A binder for this calcium-binding protein from Oscillatoriales faces a mixed chemical problem: the site offers strand backbone, greasy side chains and many acidic groups, and each calls for a different kind of partner. All structures and binding effects here are predictions from modelled interfaces, not measurements.

Target: MYGGAGNDTIFGGDGDDVLFGDEGNDSLIGGPGRDRFVIFANGGTDTITDFVSGEDLIVLGGGLRFEQLSITQNVSSAVITLDTEELVIWEGVQAAALTEDDFITFAI

Starting minibinder: DHIMEMIRLGILFVRRLRRNGFSRINKKLKFEPDGRIMLAVKVRSKRGKIVRWTGRVLEEASEKEKERLFRRALRNLLKQAQ

Predicted starting complex, target first:
Amino acid sequence: MYGGAGNDTIFGGDGDDVLFGDEGNDSLIGGPGRDRFVIFANGGTDTITDFVSGEDLIVLGGGLRFEQLSITQNVSSAVITLDTEELVIWEGVQAAALTEDDFITFAI
Amino acid sequence: DHIMEMIRLGILFVRRLRRNGFSRINKKLKFEPDGRIMLAVKVRSKRGKIVRWTGRVLEEASEKEKERLFRRALRNLLKQAQ
Repeated sequence: MYGGAGNDTIFGGDGDDVLFGDEGNDSLIGGPGRDRFVIFANGGTDTITDFVSGEDLIVLGGGLRFEQLSITQNVSSAVITLDTEELVIWEGVQAAALTEDDFITFAI
Repeated sequence: DHIMEMIRLGILFVRRLRRNGFSRINKKLKFEPDGRIMLAVKVRSKRGKIVRWTGRVLEEASEKEKERLFRRALRNLLKQAQ
């Protein structure tokens, strides 16, 4: 059972940070500042607890494009799905407030 | 832009870590007020050992110098993981 998916919490702290999760279901806490959260397909489901539209960005790695994503509301969280895979849960975020401007893409 | 450059290198670095059997990849880049970028890495090796590395590079450094930061990280993590 080596290298299996576990869950972790990644805290950015003050300032502008770039946070990378791994294959597990990670909790990402950006803290104050303009933060970037890097997300991949098949990387598990990450939870972001303090995303601020207009300040923070989601980085879609591996050629993921915004138009491939479904954005839905689950109670007080926005949930982003690729096909049937939940990629991100944004606690305290309205799905309707998320736009393409909250995302940037990388071919790799 | 320095942020986009470091994100790209970071994505490549994550792939390199996975190819070497590391998991639980907790990595962050912090843009510091004095013009340095800090890379902090915490990973689990194939054998389950938790290893860490921290290093810095000037924000204005060349892409090759930034690439060297990530190579140093990988080399050190592999050495620790032995």

Each candidate carries swaps in the binder and is compared with the baseline, the best design so far.

Problem: Would Arg8Phe/Ile11Leu improve predicted binding?

Solution: No, it's a lateral change. Both helix positions still touch the target's Phe106 and Ile108, and position 11 keeps the target's Phe40. The new side chains apparently supply equivalent nonpolar surface.

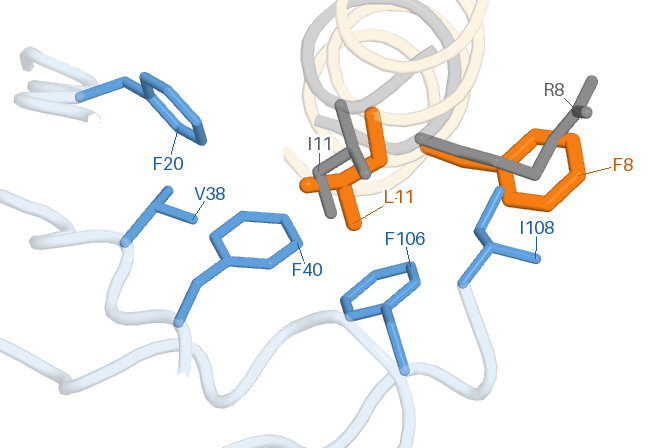
Arg8Phe/Ile11Leu near the target's Phe40, Phe106 and Ile108, with old side chains gray, new ones orange and target residues blue. The close-ups each come from a single predicted structure, whose polar contacts are dashed; the discussion ignores those that don't recur across predictions.

Problem: Is Lys30Gln predicted to improve on the baseline?

Solution: No, they are roughly equal. This strand lysine forms a salt bridge with the target's Asp17 and hydrogen bonds to its Gly12 and Asp14 backbone. Glutamine merely rests against Asp17, so those polar links seem dispensable.

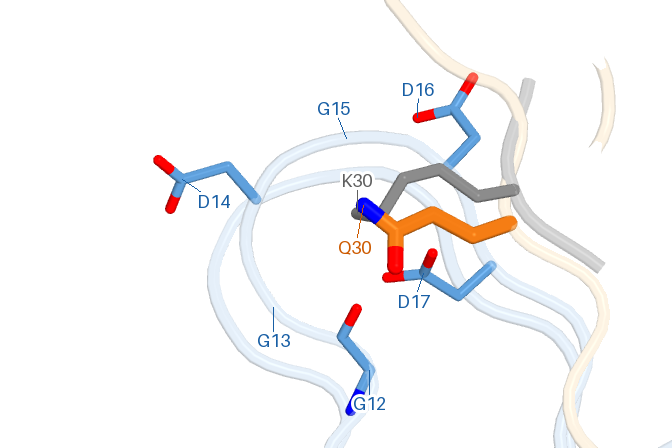
Lys30Gln beside the target's Gly12, Asp14 and Asp17.

Problem: Does Ser23Gln/Leu29Arg leave predicted binding unchanged?

Solution: No, it falls sharply, and the model finds no reliable placement. Loop residue Ser23 has no lasting contact, whereas strand residue Leu29 lies on the target's Val18 and Phe20. A charge on that greasy patch is the likelier culprit, though neither swap is tested alone.

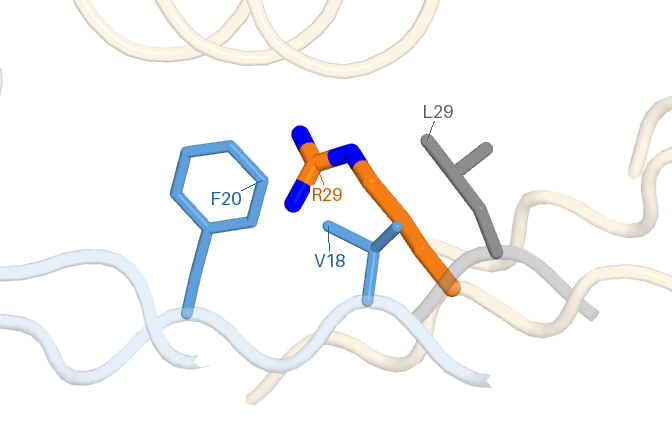
Leu29Arg with the target's Val18 and Phe20.

Problem: Does Leu12Tyr/Arg24Val cost any predicted binding?

Solution: Yes, binding is lost. Tyrosine gives up the helix's contact at position 12 with the target's Ile108. In the loop, valine trades arginine's links to the target's Gly6 and Asp8 for contacts with its Asp22 and Glu23. Either swap could be responsible.

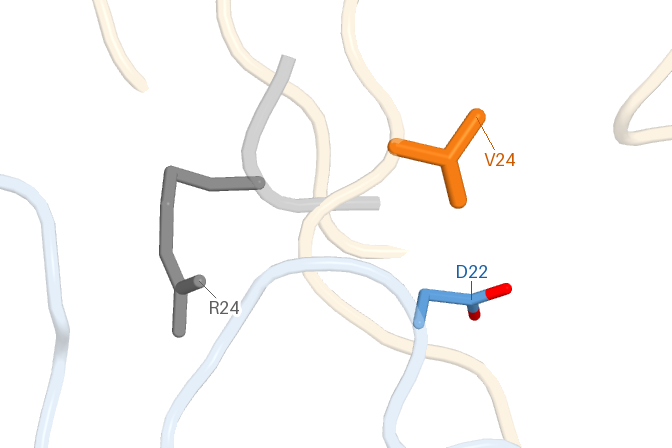
Arg24Val near the target's Asp22, with the old binder laid onto the new pose.

Problem: Would Ile7Thr/Arg8Ile give us a better predicted binder?

Solution: No, a setback. Ile7 reaches from the helix to the target's Val18, Arg36, Val59 and Phe106, while smaller, polar threonine keeps only Phe106. Position 8 also lets go of the target's Ile108, but the thinner packing at 7 seems the larger loss.

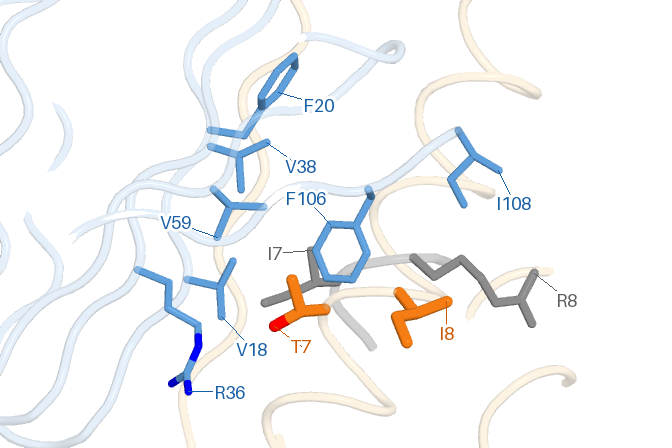
Ile7Thr/Arg8Ile among the target's Val18, Arg36, Val59, Phe106 and Ile108.

Problem: Is Lys30Glu/Arg47Asn expected to be an improvement?

Solution: No, it comes out about even. Glutamate replaces the salt bridge to the target's Asp17 with a nearby like charge, and loop position 47 has no stable contact either way. Position 30 looks tolerant even of charge reversal.

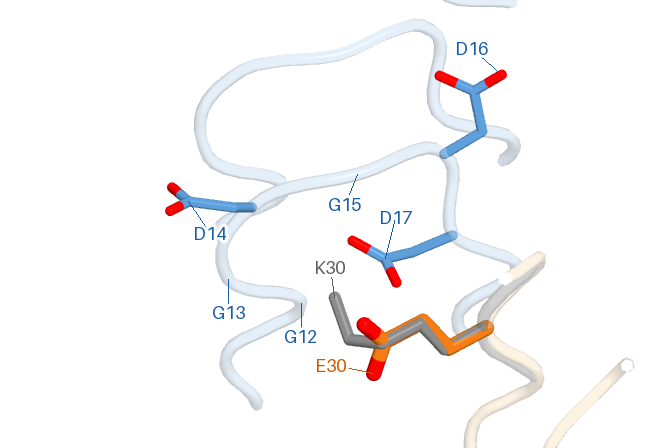
Lys30Glu near the target's Asp14, Asp16 and Asp17.

Problem: Does modelled binding stay the same with Ile7Arg/Lys30Gln?

Solution: No, it drops steeply, leaving no trustworthy pose. Lys30Gln alone is harmless, which points to Ile7Arg. Arginine probably cannot settle its charged tip into the largely hydrophobic site that isoleucine fills.

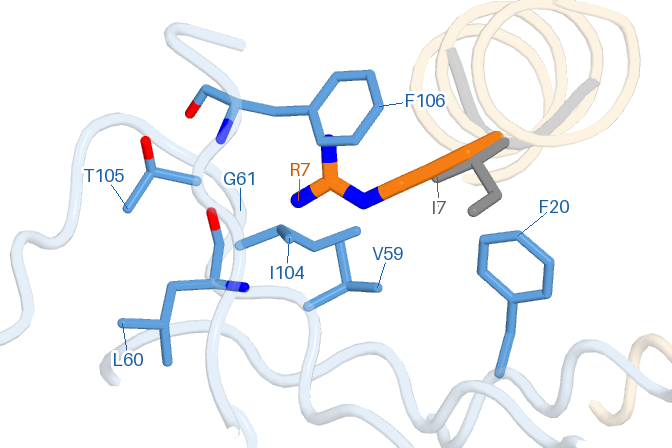
Ile7Arg near the target's Phe20, Val59 and Phe106, with the variant laid onto the earlier design's pose.

Problem: Do we pay anything in predicted binding for Lys27Met?

Solution: No, we gain, and this becomes the baseline. Both residues pair backbones with the target's Phe20 and lean on it, but uncharged methionine plausibly suits the ring better. Elsewhere, the binder's Val14 meets the target's Phe40 and the binder's Ile25 bonds to the target's Asp22 backbone, while the binder's Arg24 loses its salt bridge.

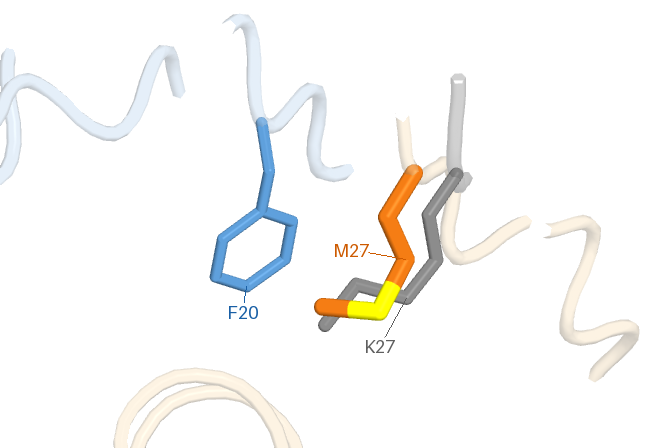
Lys27Met against the target's Phe20.

Problem: Would adopting Leu29Tyr improve the predicted interface?

Solution: No, a step backward. Tyrosine retains leucine's backbone pairing with the target's Val18 and its packing against Val18 and Phe20. The contacts do not explain the loss, though the ring may be too bulky.

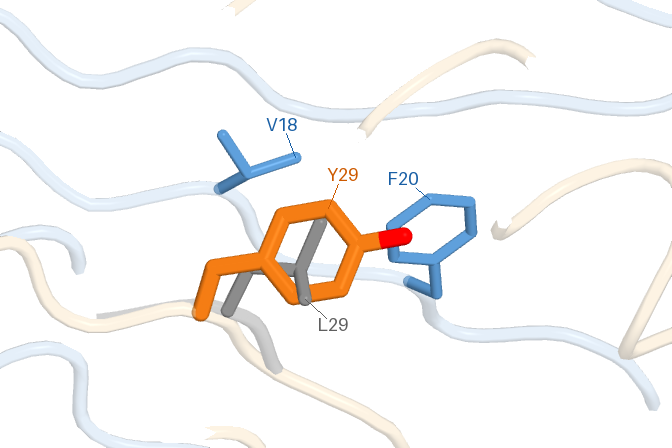
Leu29Tyr over the target's Val18 and Phe20.

Problem: Is Arg18Lys predicted to beat the baseline?

Solution: No, the two are about level. Either positive side chain reaches from the helix to form a salt bridge with the target's Asp22.

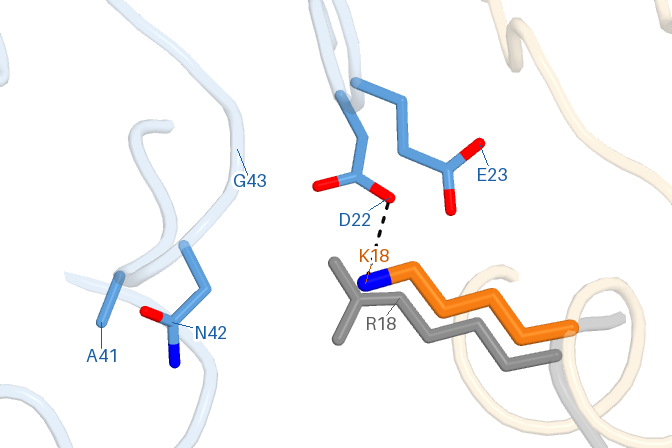
Arg18Lys beside the target's Asp22 and Glu23.

Problem: Is computed binding unchanged by Leu29Gln/Lys30Asp?

Solution: No, it goes up, and both swaps are kept. Glutamine preserves the backbone pairing and the contacts with the target's Val18 and Phe20, while aspartate puts a like charge near its Asp17. Nothing in these contacts accounts for the gain, and neither swap can claim it alone.

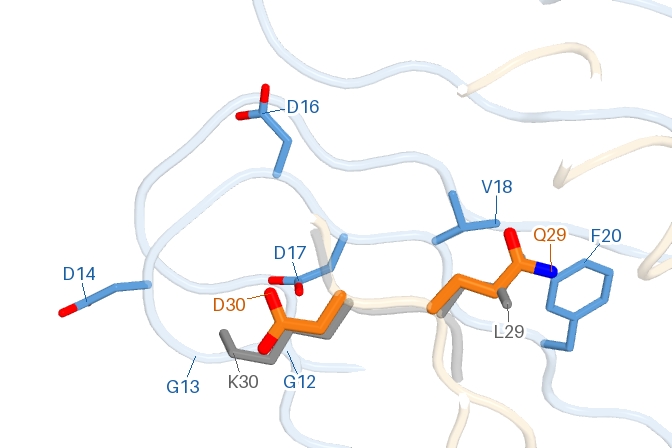
Leu29Gln/Lys30Asp along the target's Asp17, Val18 and Phe20.

Problem: Does Lys42Ile sacrifice any predicted binding?

Solution: No, binding holds, and the baseline stands. On the second strand, lysine bonds to the target's Tyr2 backbone and Asp8 side chain. Isoleucine instead touches the target's Met1 and Gly3, apparently a fair exchange.

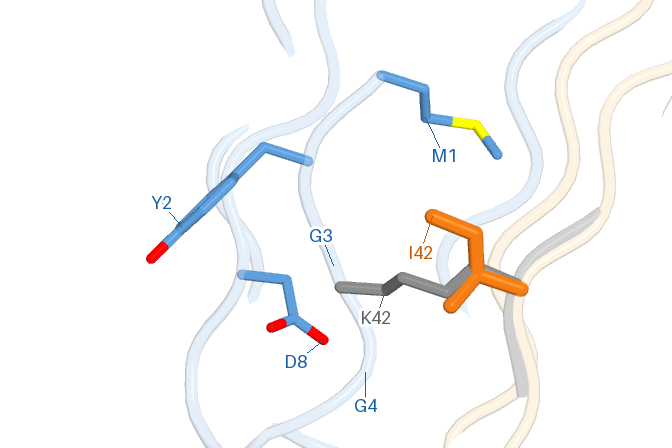
Lys42Ile near the target's Met1, Tyr2, Gly3 and Asp8.

Problem: Would Val14Leu/Arg18Lys make a stronger binder in the model?

Solution: Yes, an improvement, and the pair carries forward. Valine touches only the target's Phe40, whereas longer leucine also reaches its Phe20. Lysine keeps the salt bridge to the target's Asp22. Since Arg18Lys was neutral on an earlier baseline, leucine probably drives the gain.

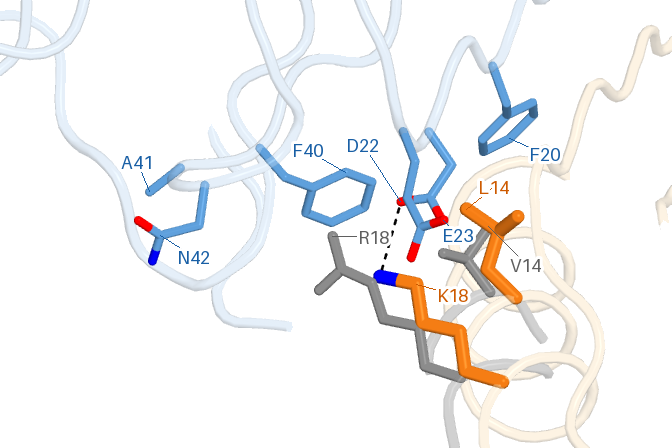
Val14Leu/Arg18Lys with the target's Phe20, Asp22 and Phe40.

Problem: Is Arg8Ala/Arg44Gly a predicted step up?

Solution: No, it is roughly equal. Alanine touches the target's Phe106 in place of its Ile108, and glycine drops a hydrogen bond from the second strand to the target's Gly4 backbone. Neither arginine appears essential.

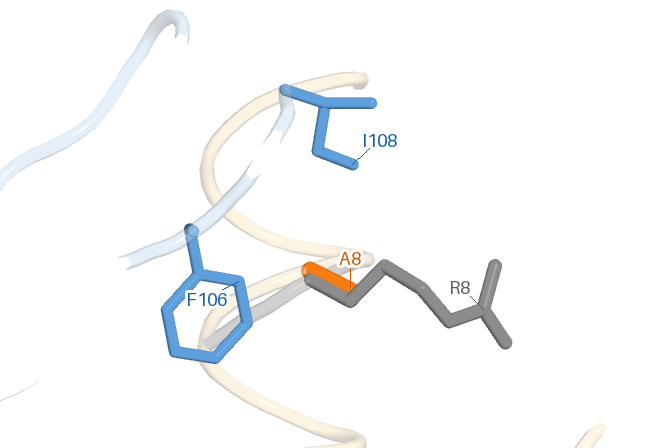
Arg8Ala beside the target's Phe106 and Ile108.

Problem: Does Ile3Val leave expected binding where it is?

Solution: Yes, essentially unchanged. Both side chains only graze the target's Val18 and Arg36, so trimming this helix position removes little.

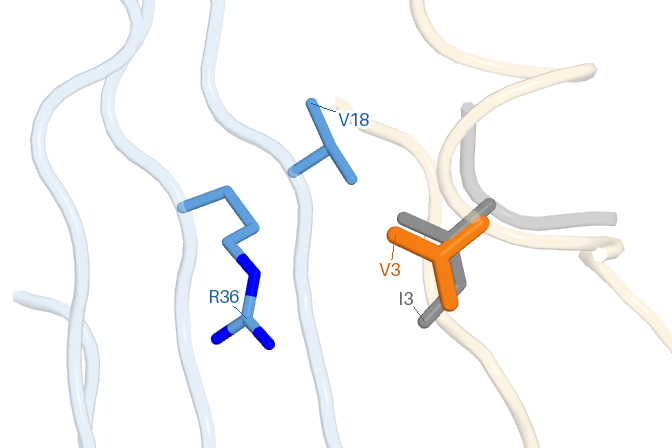
Ile3Val near the target's Val18 and Arg36.

Problem: Does Met4Leu/Lys28Tyr come at a predicted cost?

Solution: No cost, but no reason to change baseline. Leucine keeps the target's Phe106 and loses its Ile104. Tyrosine forfeits lysine's hydrogen bond to the target's Phe11 backbone but lies against its Ile10 and Leu19, which may compensate.

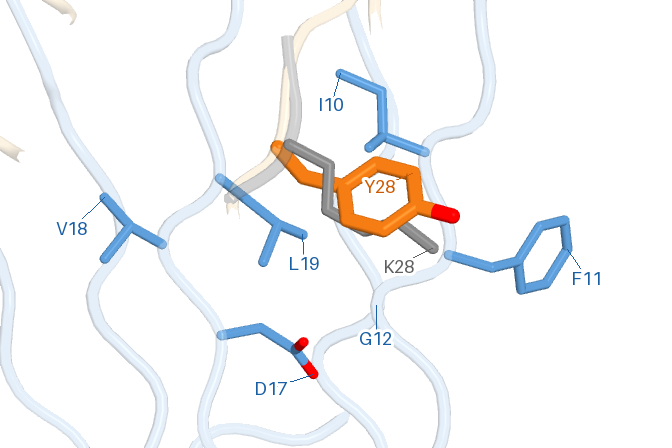
Lys28Tyr among the target's Ile10, Phe11 and Leu19.

Problem: Would switching to Lys18His/Val51Phe help predicted binding?

Solution: Yes, and it becomes the baseline. Histidine turns the salt bridge with the target's Asp22 into a hydrogen bond and adds contact with its Glu23, while the binder's Leu14 now touches that aspartate too. Position 51, on the third strand, has no persistent target contact, but an indirect contribution remains possible.

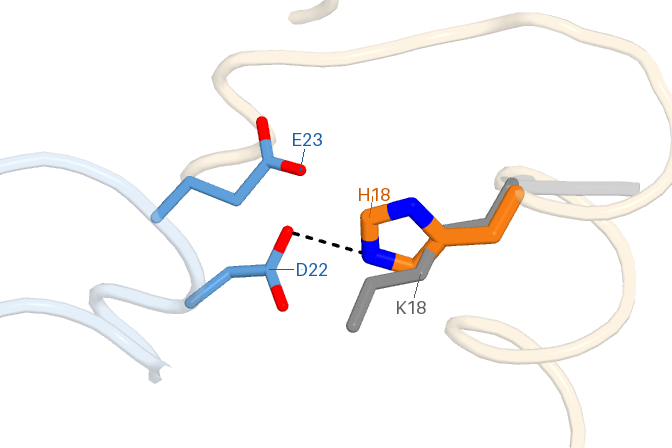
Lys18His beside the target's Asp22 and Glu23.

Problem: Does the model favor Ile25Leu/Phe31Arg over the baseline?

Solution: No, it is a large step backward. Loop residue Ile25 rests on the target's Asp22, which leucine only brushes. Arginine keeps the backbone bond to the target's Asp16 and replaces phenylalanine's packing with a salt bridge. Lost packing at either position may outweigh the new charge pair.

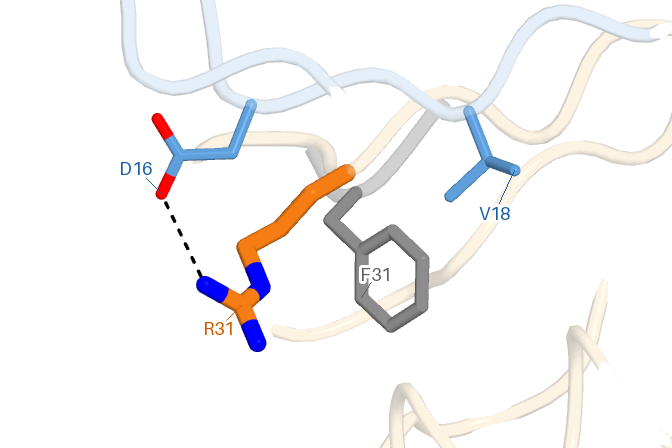
Phe31Arg near the target's Asp16 and Val18.

Problem: Is predicted binding the same after Leu14Val/Arg24Gln?

Solution: No, it goes down. Valine loses the target's Phe40 and scarcely reaches its Phe20 and Asp22. Glutamine hydrogen bonds to the target's Gly4 backbone instead of Gly6. The result fits a preference for leucine at 14, though both swaps may contribute.

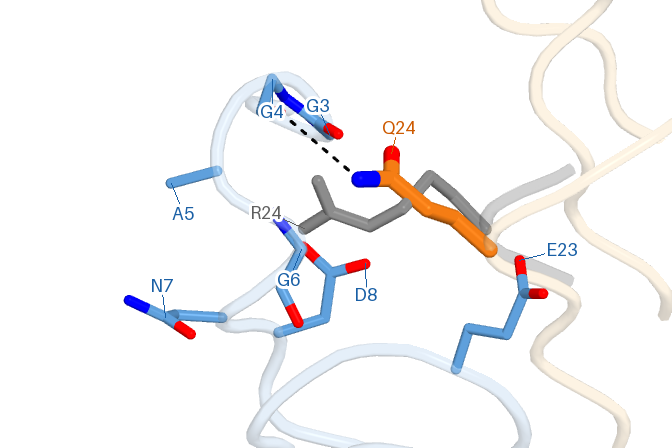
Arg24Gln near the target's Gly4, Gly6 and Glu23.

The best design carries Val14Leu/Arg18His/Lys27Met/Leu29Gln/Lys30Asp/Val51Phe. It is predicted to bind far better than the start, with a confidently modelled interface.

Final design: DHIMEMIRLGILFLRRLHRNGFSRINMKQDFEPDGRIMLAVKVRSKRGKIFRWTGRVLEEASEKEKERLFRRALRNLLKQAQ

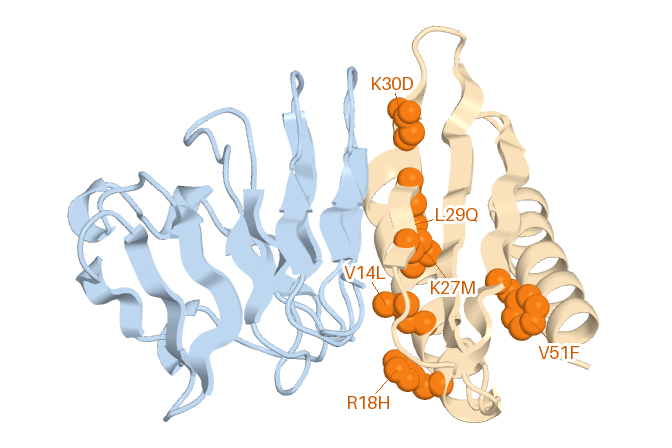
The final complex, with the target pale blue, the binder pale orange and side chains that differ from the start as orange spheres.

The predictions favor a binder that lays a hydrophobic helix face against this target and pairs a strand alongside. On the helix, they favor isoleucine at 7, isoleucine or leucine at 11 and leucine at 14, covering the target's Val18, Phe20, Phe40, Val59 and Phe106. The binder's Leu12 and Arg15 hold the target's Ile108, and position 18 suits a hydrogen bond donor such as histidine facing the target's Asp22.

On the strand, binder positions 27, 29 and 31 pair with the backbone of the target's Phe20, Val18 and Asp16. Methionine is favored at 27, and glutamine at 29 together with aspartate at 30. The binder's Arg24, Ile25 and Phe31 are worth keeping, although each is only replaced alongside another swap. Positions 3, 8, 30 and 42 are more forgiving.

The predictions argue against threonine or arginine at 7, and tyrosine or arginine at 29. They also caution against trading packing for salt bridges: despite the target's many acidic groups, a positive charge facing one is no guarantee of better predicted binding.